Engineer: A helix aspartate, surrounded by nanobody side chains, marks this site on the cobalamin biosynthesis protein CbiX from a Planctomycetota bacterium.

The target sequence is: MLGILLVDHGSRRAEANAQLDDMAARVARLLPPGTPLATAHLDVCAPTIADGIAVLLARGCDELRVLLYFLSDGRHVREDIPGLVRAALAAHPQVRWSMGGALGPDDVLAQLMLARAGITPASSPP

The starting nanobody is: DVQLQASGGGSVQAGGSLRLSCVASQNINDFFLLGWYRQVPGSQRERVALIQDRRPFYAGSVEGRFTISRDNAKNSIYLQMNNLKPEDSAVYYCRAADSNSYWGQGTQVTVSS

Backbone model:
Amino acid sequence: MLGILLVDHGSRRAEANAQLDDMAARVARLLPPGTPLATAHLDVCAPTIADGIAVLLARGCDELRVLLYFLSDGRHVREDIPGLVRAALAAHPQVRWSMGGALGPDDVLAQLMLARAGITPASSPP
Amino acid sequence: DVQLQASGGGSVQAGGSLRLSCVASQNINDFFLLGWYRQVPGSQRERVALIQDRRPFYAGSVEGRFTISRDNAKNSIYLQMNNLKPEDSAVYYCRAADSNSYWGQGTQVTVSS
Repeated sequence: MLGILLVDHGSRRAEANAQLDDMAARVARLLPPGTPLATAHLDVCAPTIADGIAVLLARGCDELRVLLYFLSDGRHVREDIPGLVRAALAAHPQVRWSMGGALGPDDVLAQLMLARAGITPASSPP
Repeated sequence: DVQLQASGGGSVQAGGSLRLSCVASQNINDFFLLGWYRQVPGSQRERVALIQDRRPFYAGSVEGRFTISRDNAKNSIYLQMNNLKPEDSAVYYCRAADSNSYWGQGTQVTVSS
């Protein structure tokens, strides 16, 4: 059973952490109903990546897909997050996992930026 | 459509306790996320406590003092708030999320020193 882990950096500002919960609801809308979904923060606060993985394992997931709420492909995306996922799954070698990339750059993200500024794009995104 | 009805707010002196309740119009097993959030005027809403599946998580500012729980038979989630401080004063909102996100109407908590 496939489980989805949605990850951001985490923040000392609790209102910023609430935004990940909002994104999780939006992601769930685009998934098959009943798809296991958990949120986690890379650092700073709970739920941690290990906490989120534990939630999905308790749901019986044997395949995990990590979604990144990160704009760019930096050290956190390339090294820290994969390292923490591997550590959390060390006792569960049967569980397969993969990770998506950072959000940007992407045409869809560029269109969103224009929309937020009230600018009508000259063409539709692909 | 899901309705959430929040209650249990009130006025209390610092060090006191309150228990917030939130009753859902449908089975709360359907939600991947249940939580309590709070907002003071002029600020954005902040997360206080969260349940994912059956695992609770807390903001650092309330850990050890607040306990989130659920009662599936009553379609309810709760926030037990102990050792309240003036900085805990806010409107508290419950939330349930599946493919949509639903919010309670809020309940005021006021903690006087």

Analyst: That is target Asp21, contacted by binder Leu33, Tyr37, Arg47 and Arg95. Numbering runs sequentially along each chain, without an antibody scheme. All structures and outcomes here are computed, not measured, with each effect judged by comparing predicted interfaces.

Engineer: Take Leu33Ala+Phe57Leu+Arg95Lys. Leu33 touches target Asp21, Phe57 covers target Ala46, Pro47 and Asp51, and Arg95 forms a salt bridge with target Asp22. What happens?

Analyst: The mutant is expected to be a much weaker binder than the start, and it cannot be placed reliably on the target. Disturbing these contacts together may remove too much support, though no single replacement can be blamed.

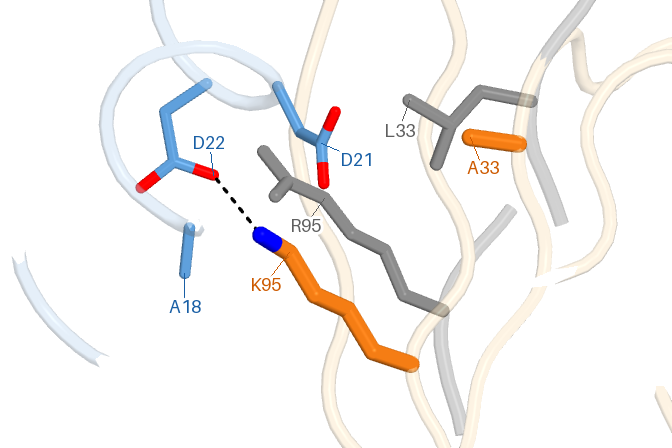
Arg95Lys and Leu33Ala near target Ala18, Asp21 and Asp22, with old side chains gray, new ones orange and target residues blue. Throughout, dashed lines are the polar contacts of just the one model drawn; only those that persist from model to model count as bonds in the text.

Engineer: In CDR3, Ser99 rests against target Arg29 and hydrogen-bonds to it through its own backbone. What about Ser99Asp?

Analyst: It underperforms badly in silico. Aspartate keeps both interactions and gains no salt bridge, so the contacts don't explain the drop.

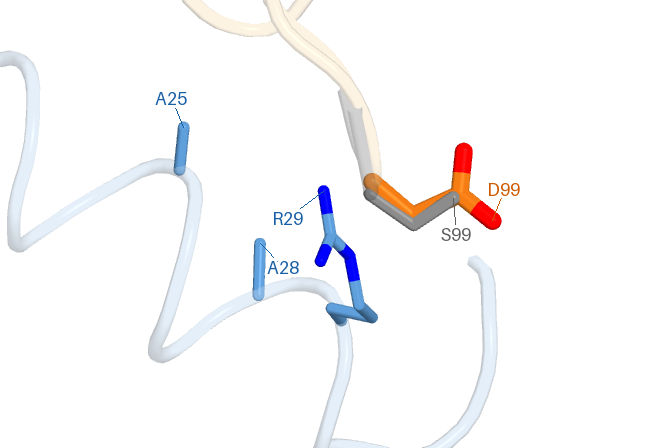
Ser99Asp beside target Ala25, Ala28 and Arg29.

Engineer: And Leu33Tyr, where CDR1 meets target Asp21?

Analyst: A weaker binder is expected. Tyrosine hydrogen-bonds to target Asp21 and Thr39, but binder Phe32 loses target Ala24 and Ala25, and binder Asp53 loses target Arg59. The ring may displace its neighbours.

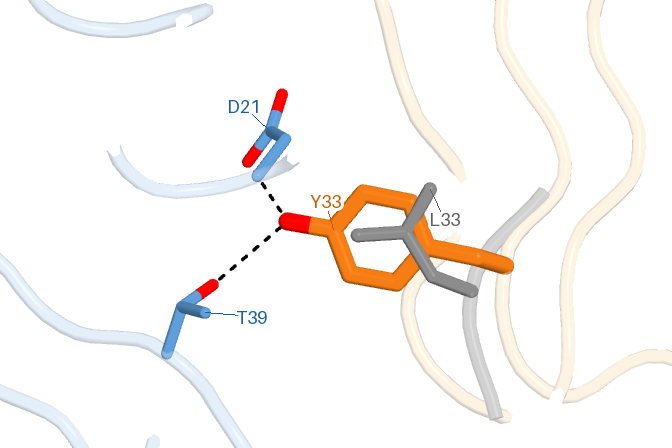
Leu33Tyr with target Asp21 and Thr39.

Engineer: Arg55 lies against target Ala54 and Val55, while Asp98 and Ser101 graze the target helix around Ala25. How does Arg55Leu+Asp98Ser+Ser101Tyr fare?

Analyst: It underperforms in silico. Leu55 and Ser98 keep the old contacts, and Tyr101 adds a hydrogen bond to target Asp22. Nothing there accounts for the decline or singles out one replacement.

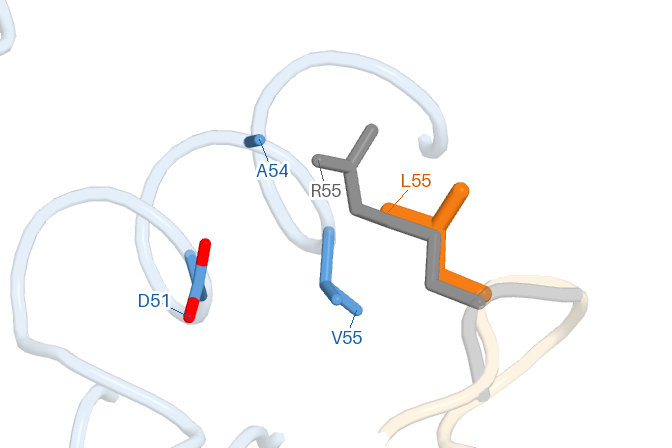
Arg55Leu near target Asp51, Ala54 and Val55.

Engineer: What does Arg95Leu do alone, given the arginine's contacts with target Asp21 and Asp22?

Analyst: This is expected to be a weaker binder. Leucine makes no lasting contact, probably because it lacks the reach and positive charge that suit this acidic pair.

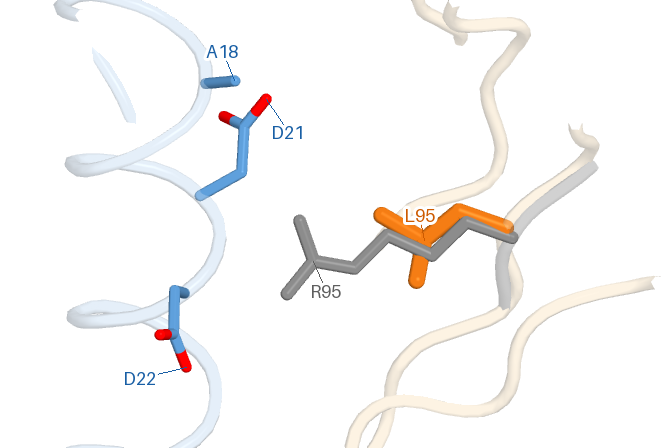
Arg95Leu with target Ala18, Asp21 and Asp22.

Engineer: Consider Leu50Asp+Phe57Tyr+Ser101Gly. Leu50 and Phe57 both touch target Pro47, and Ser101 skims target Ala25.

Analyst: It underperforms by a wide margin in silico, with no dependable bound arrangement. A new negative charge facing an acidic site is a plausible cause, but the replacements aren't separated.

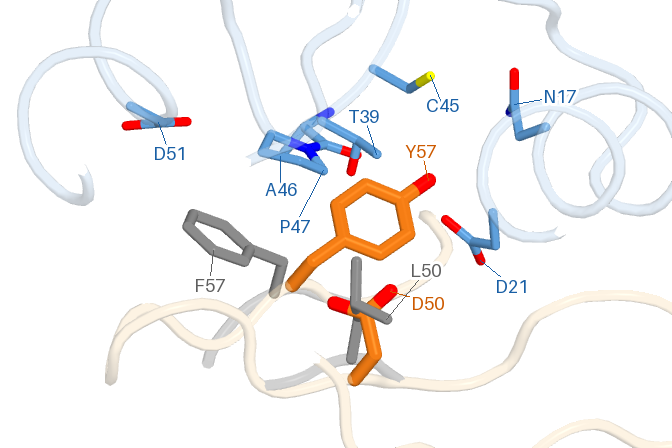
Phe57Tyr and Leu50Asp, laid onto the earlier design's pose, near target Asp21, Pro47 and Asp51.

Engineer: Phe32 sits on target Ala24, Ala25, Ala28 and Leu37. What comes of Phe32Met?

Analyst: The expectation is a weaker binder. Methionine reaches the same residues, so perhaps this nonpolar patch prefers a broad, rigid ring to a flexible chain.

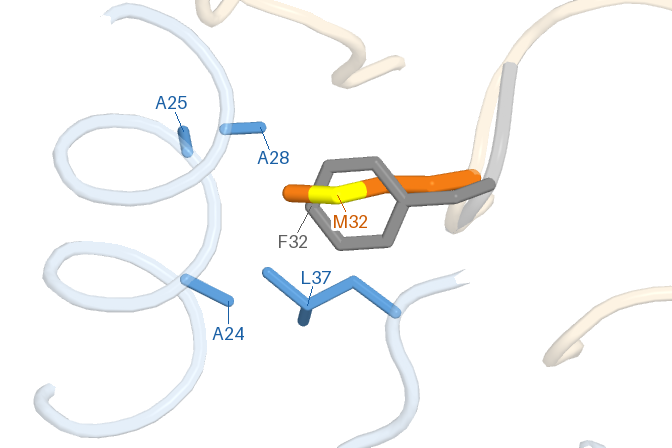
Phe32Met against target Ala24, Ala25, Ala28 and Leu37.

Engineer: Back at the leucine touching target Asp21, what about Leu33Asn?

Analyst: It is expected to be a far weaker binder. Asparagine only brushes Asp21. Binder Arg47 and Arg95 gain contacts with that aspartate, but packing is lost at target Asp22, Ala25 and Arg59. Leucine's nonpolar bulk may help seat the surrounding loops.

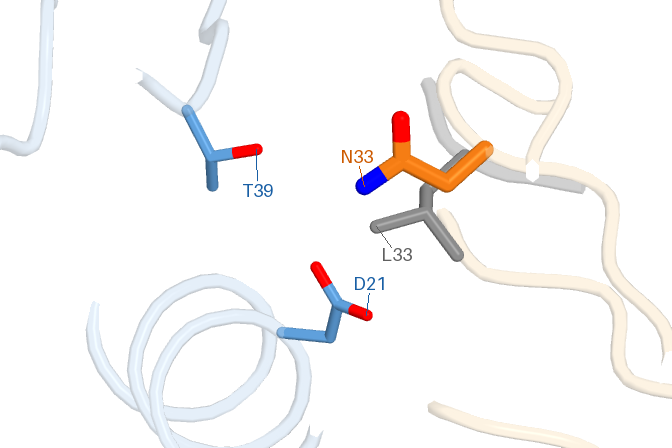
Leu33Asn near target Asp21 and Thr39.

Engineer: And Leu33Glu, at that same contact?

Analyst: In silico it underperforms severely, and no convincing placement emerges. Repulsion between glutamate and target Asp21 probably compounds the loss of leucine.

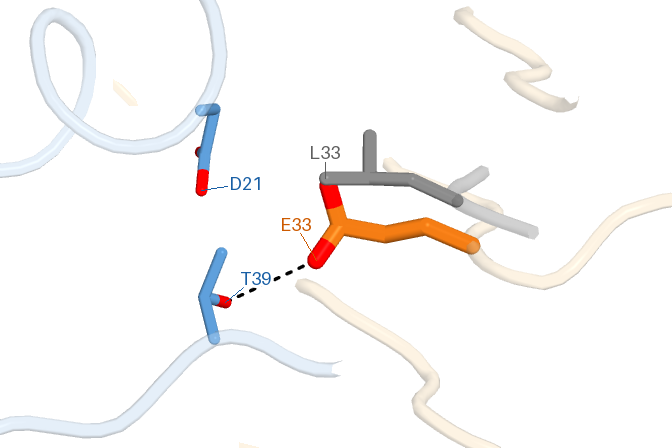
Leu33Glu beside target Asp21 and Thr39.

Engineer: Phe32Trp changes the ring lying on the target's alanines and Leu37. How does it compare with the start?

Analyst: It outperforms the start in silico and becomes the best design so far. Tryptophan keeps target Ala24, Ala28 and Leu37, and trades Ala25 for Thr39. Its larger face probably spans helix and strand better, although some packing elsewhere loosens.

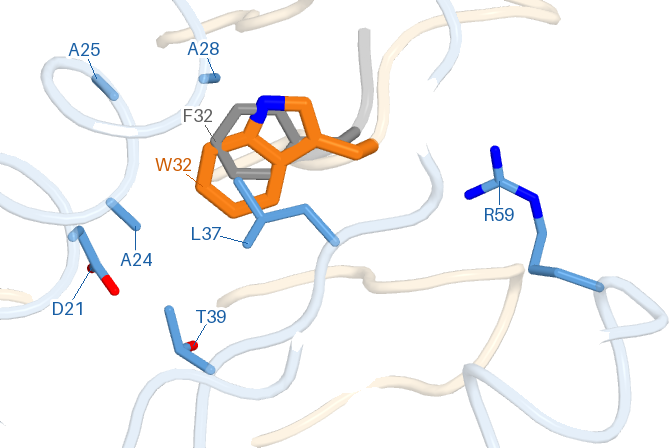
Phe32Trp with target Ala24, Ala25, Ala28, Leu37 and Thr39.

Engineer: Keeping Trp32, add Asn29Asp+Arg55Phe+Pro56Ser. Arg55 now only grazes target Ala54 and Val55, and the other two have no consistent contact.

Analyst: This is expected to be a stronger binder, so all three carry forward. Phe55 settles onto target Ala54 and Val55, while Asp29 and Ser56 stay out of steady contact. A ring on that nonpolar surface could explain the gain, but its share isn't isolated.

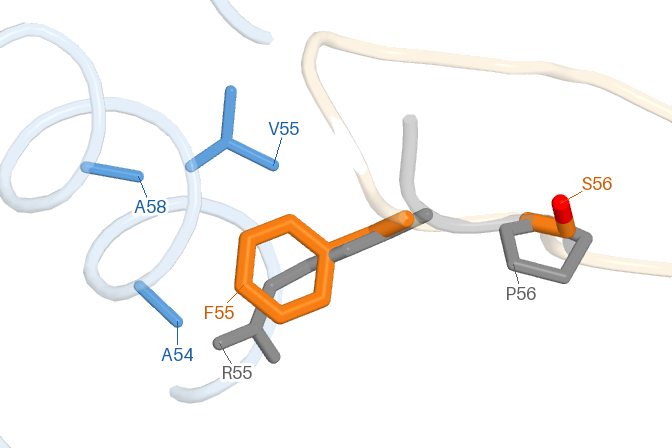
Arg55Phe and Pro56Ser near target Ala54, Val55 and Ala58.

Engineer: In that design, Leu50 touches target Asp21, Gln52 hydrogen-bonds to target Thr39, and Phe55 covers target Ala54 and Val55. What about Leu50Arg+Gln52Asn+Phe55Ile?

Analyst: It greatly underperforms the best design so far in silico, and its position on the target is uncertain. Asparagine may fall short of Thr39, or arginine may crowd the interface, but neither is tested alone.

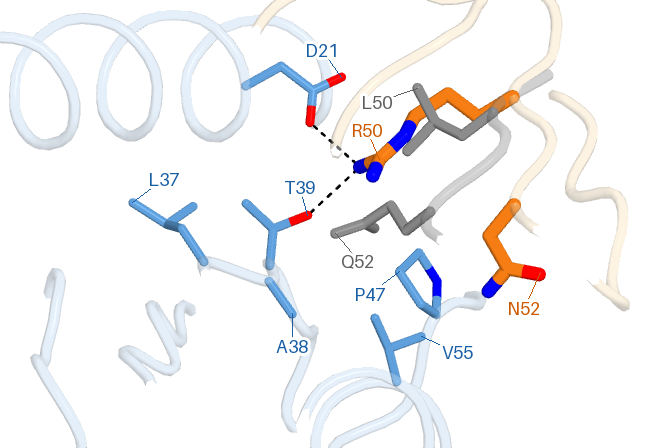
Gln52Asn and Leu50Arg with target Asp21, Thr39, Pro47 and Val55.

Engineer: Leu33 still leans on target Asp21. How does Leu33Gln do?

Analyst: It is expected to be a weaker binder. Like tyrosine, glutamine hydrogen-bonds to target Asp21 and Thr39. Other contacts shift both ways, with binder Tyr37 losing its packing against Asp21 and binder Arg47 its bond to target Asn17. Polar bonds here seem a poor trade for leucine's fit.

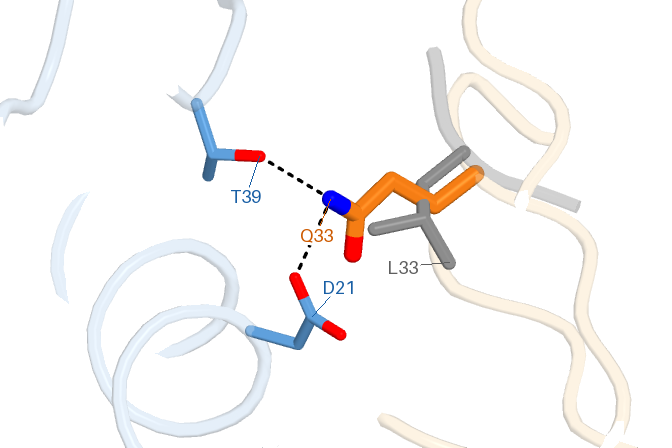
Leu33Gln with target Asp21 and Thr39.

Engineer: Asp53 in CDR2 rests against target Arg59. What does Asp53Ala give?

Analyst: It outperforms the best design so far in silico and is kept. Alanine touches both target Val55 and Arg59, and the backbone of binder Phe31 gains a hydrogen bond to Arg59. The aspartate forms no salt bridge there, so a small nonpolar group may allow a closer fit at little cost.

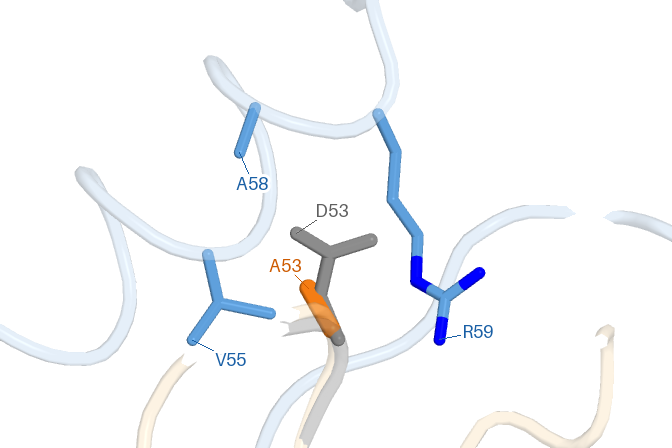
Asp53Ala near target Val55, Ala58 and Arg59.

Engineer: And Phe55Tyr, on the ring covering target Ala54 and Val55?

Analyst: It performs about equally in silico, so Phe55 stays. Tyrosine covers the same residues, though binder Trp32 loses touch with target Thr39. The hydroxyl appears to add little.

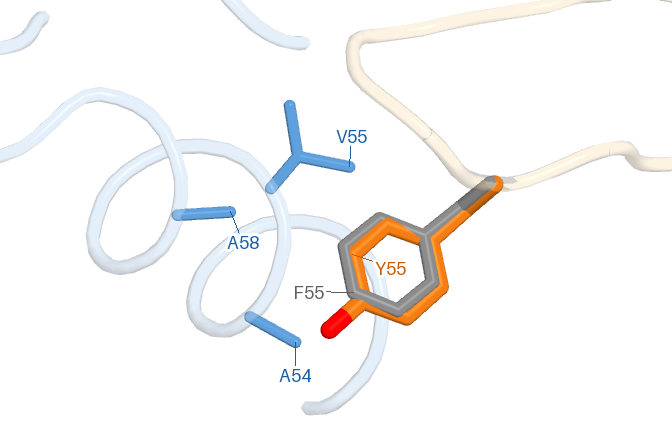
Phe55Tyr beside target Ala54, Val55 and Ala58.

Engineer: Arg95 still touches target Asp21 and pairs with Asp22. What happens with Arg95Ser?

Analyst: The mutant underperforms in silico. Serine holds no stable contact, and binder Phe31 loses its bond to target Arg59. As with leucine here, the missing salt bridge is the likely cost.

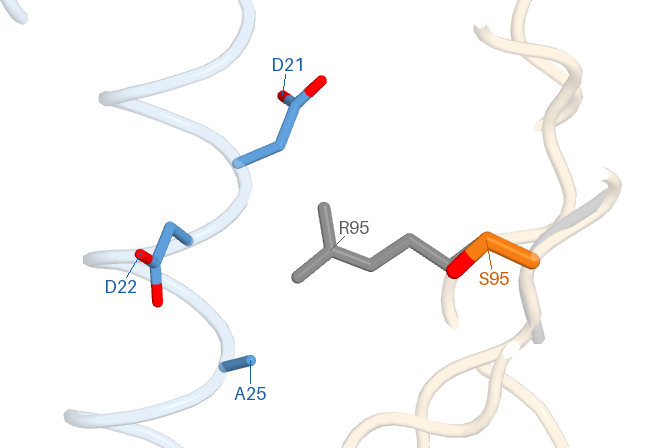
Arg95Ser with target Asp21, Asp22 and Ala25.

Engineer: Which design comes out best overall?

Analyst: The one carrying Asn29Asp+Phe32Trp+Asp53Ala+Arg55Phe+Pro56Ser. It is expected to be a much stronger binder than the start, and its interface is predicted with confidence.

Its sequence is: DVQLQASGGGSVQAGGSLRLSCVASQNIDDFWLLGWYRQVPGSQRERVALIQARFSFYAGSVEGRFTISRDNAKNSIYLQMNNLKPEDSAVYYCRAADSNSYWGQGTQVTVSS

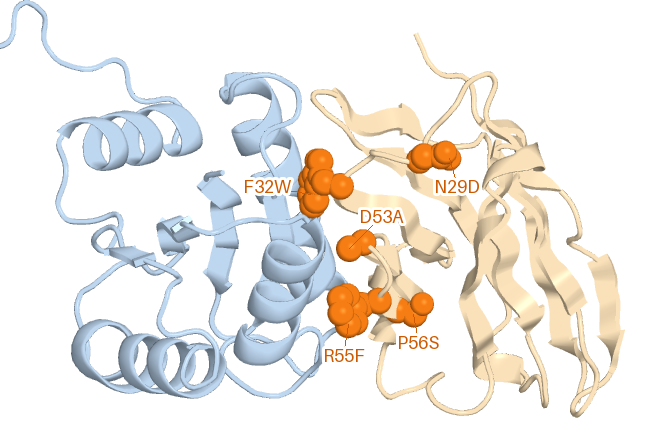
The whole final complex, with the target pale blue, the binder pale orange and side chains that differ from the start as orange spheres.

Engineer: So what does this target want from a binder?

Analyst: Around target Asp21 and Asp22, the predictions favor leucine at binder position 33 and arginine at 95. Framework Tyr37 and Arg47 add a hydrogen bond and a salt bridge to Asp21, though neither is varied. Binder Gln52 bonds to target Thr39 and binder Phe57 covers target Pro47, but both change only alongside other replacements, so their individual worth is uncertain.

On the nonpolar patches, the predictions favor tryptophan at binder position 32, a small alanine at 53, and probably an aromatic ring at 55, where phenylalanine and tyrosine do about equally well. They argue against methionine at 32, polar or acidic side chains at 33, aspartate at 99, and short uncharged residues at 95. Extra hydrogen bonds seem not to pay here when they disturb the surrounding packing.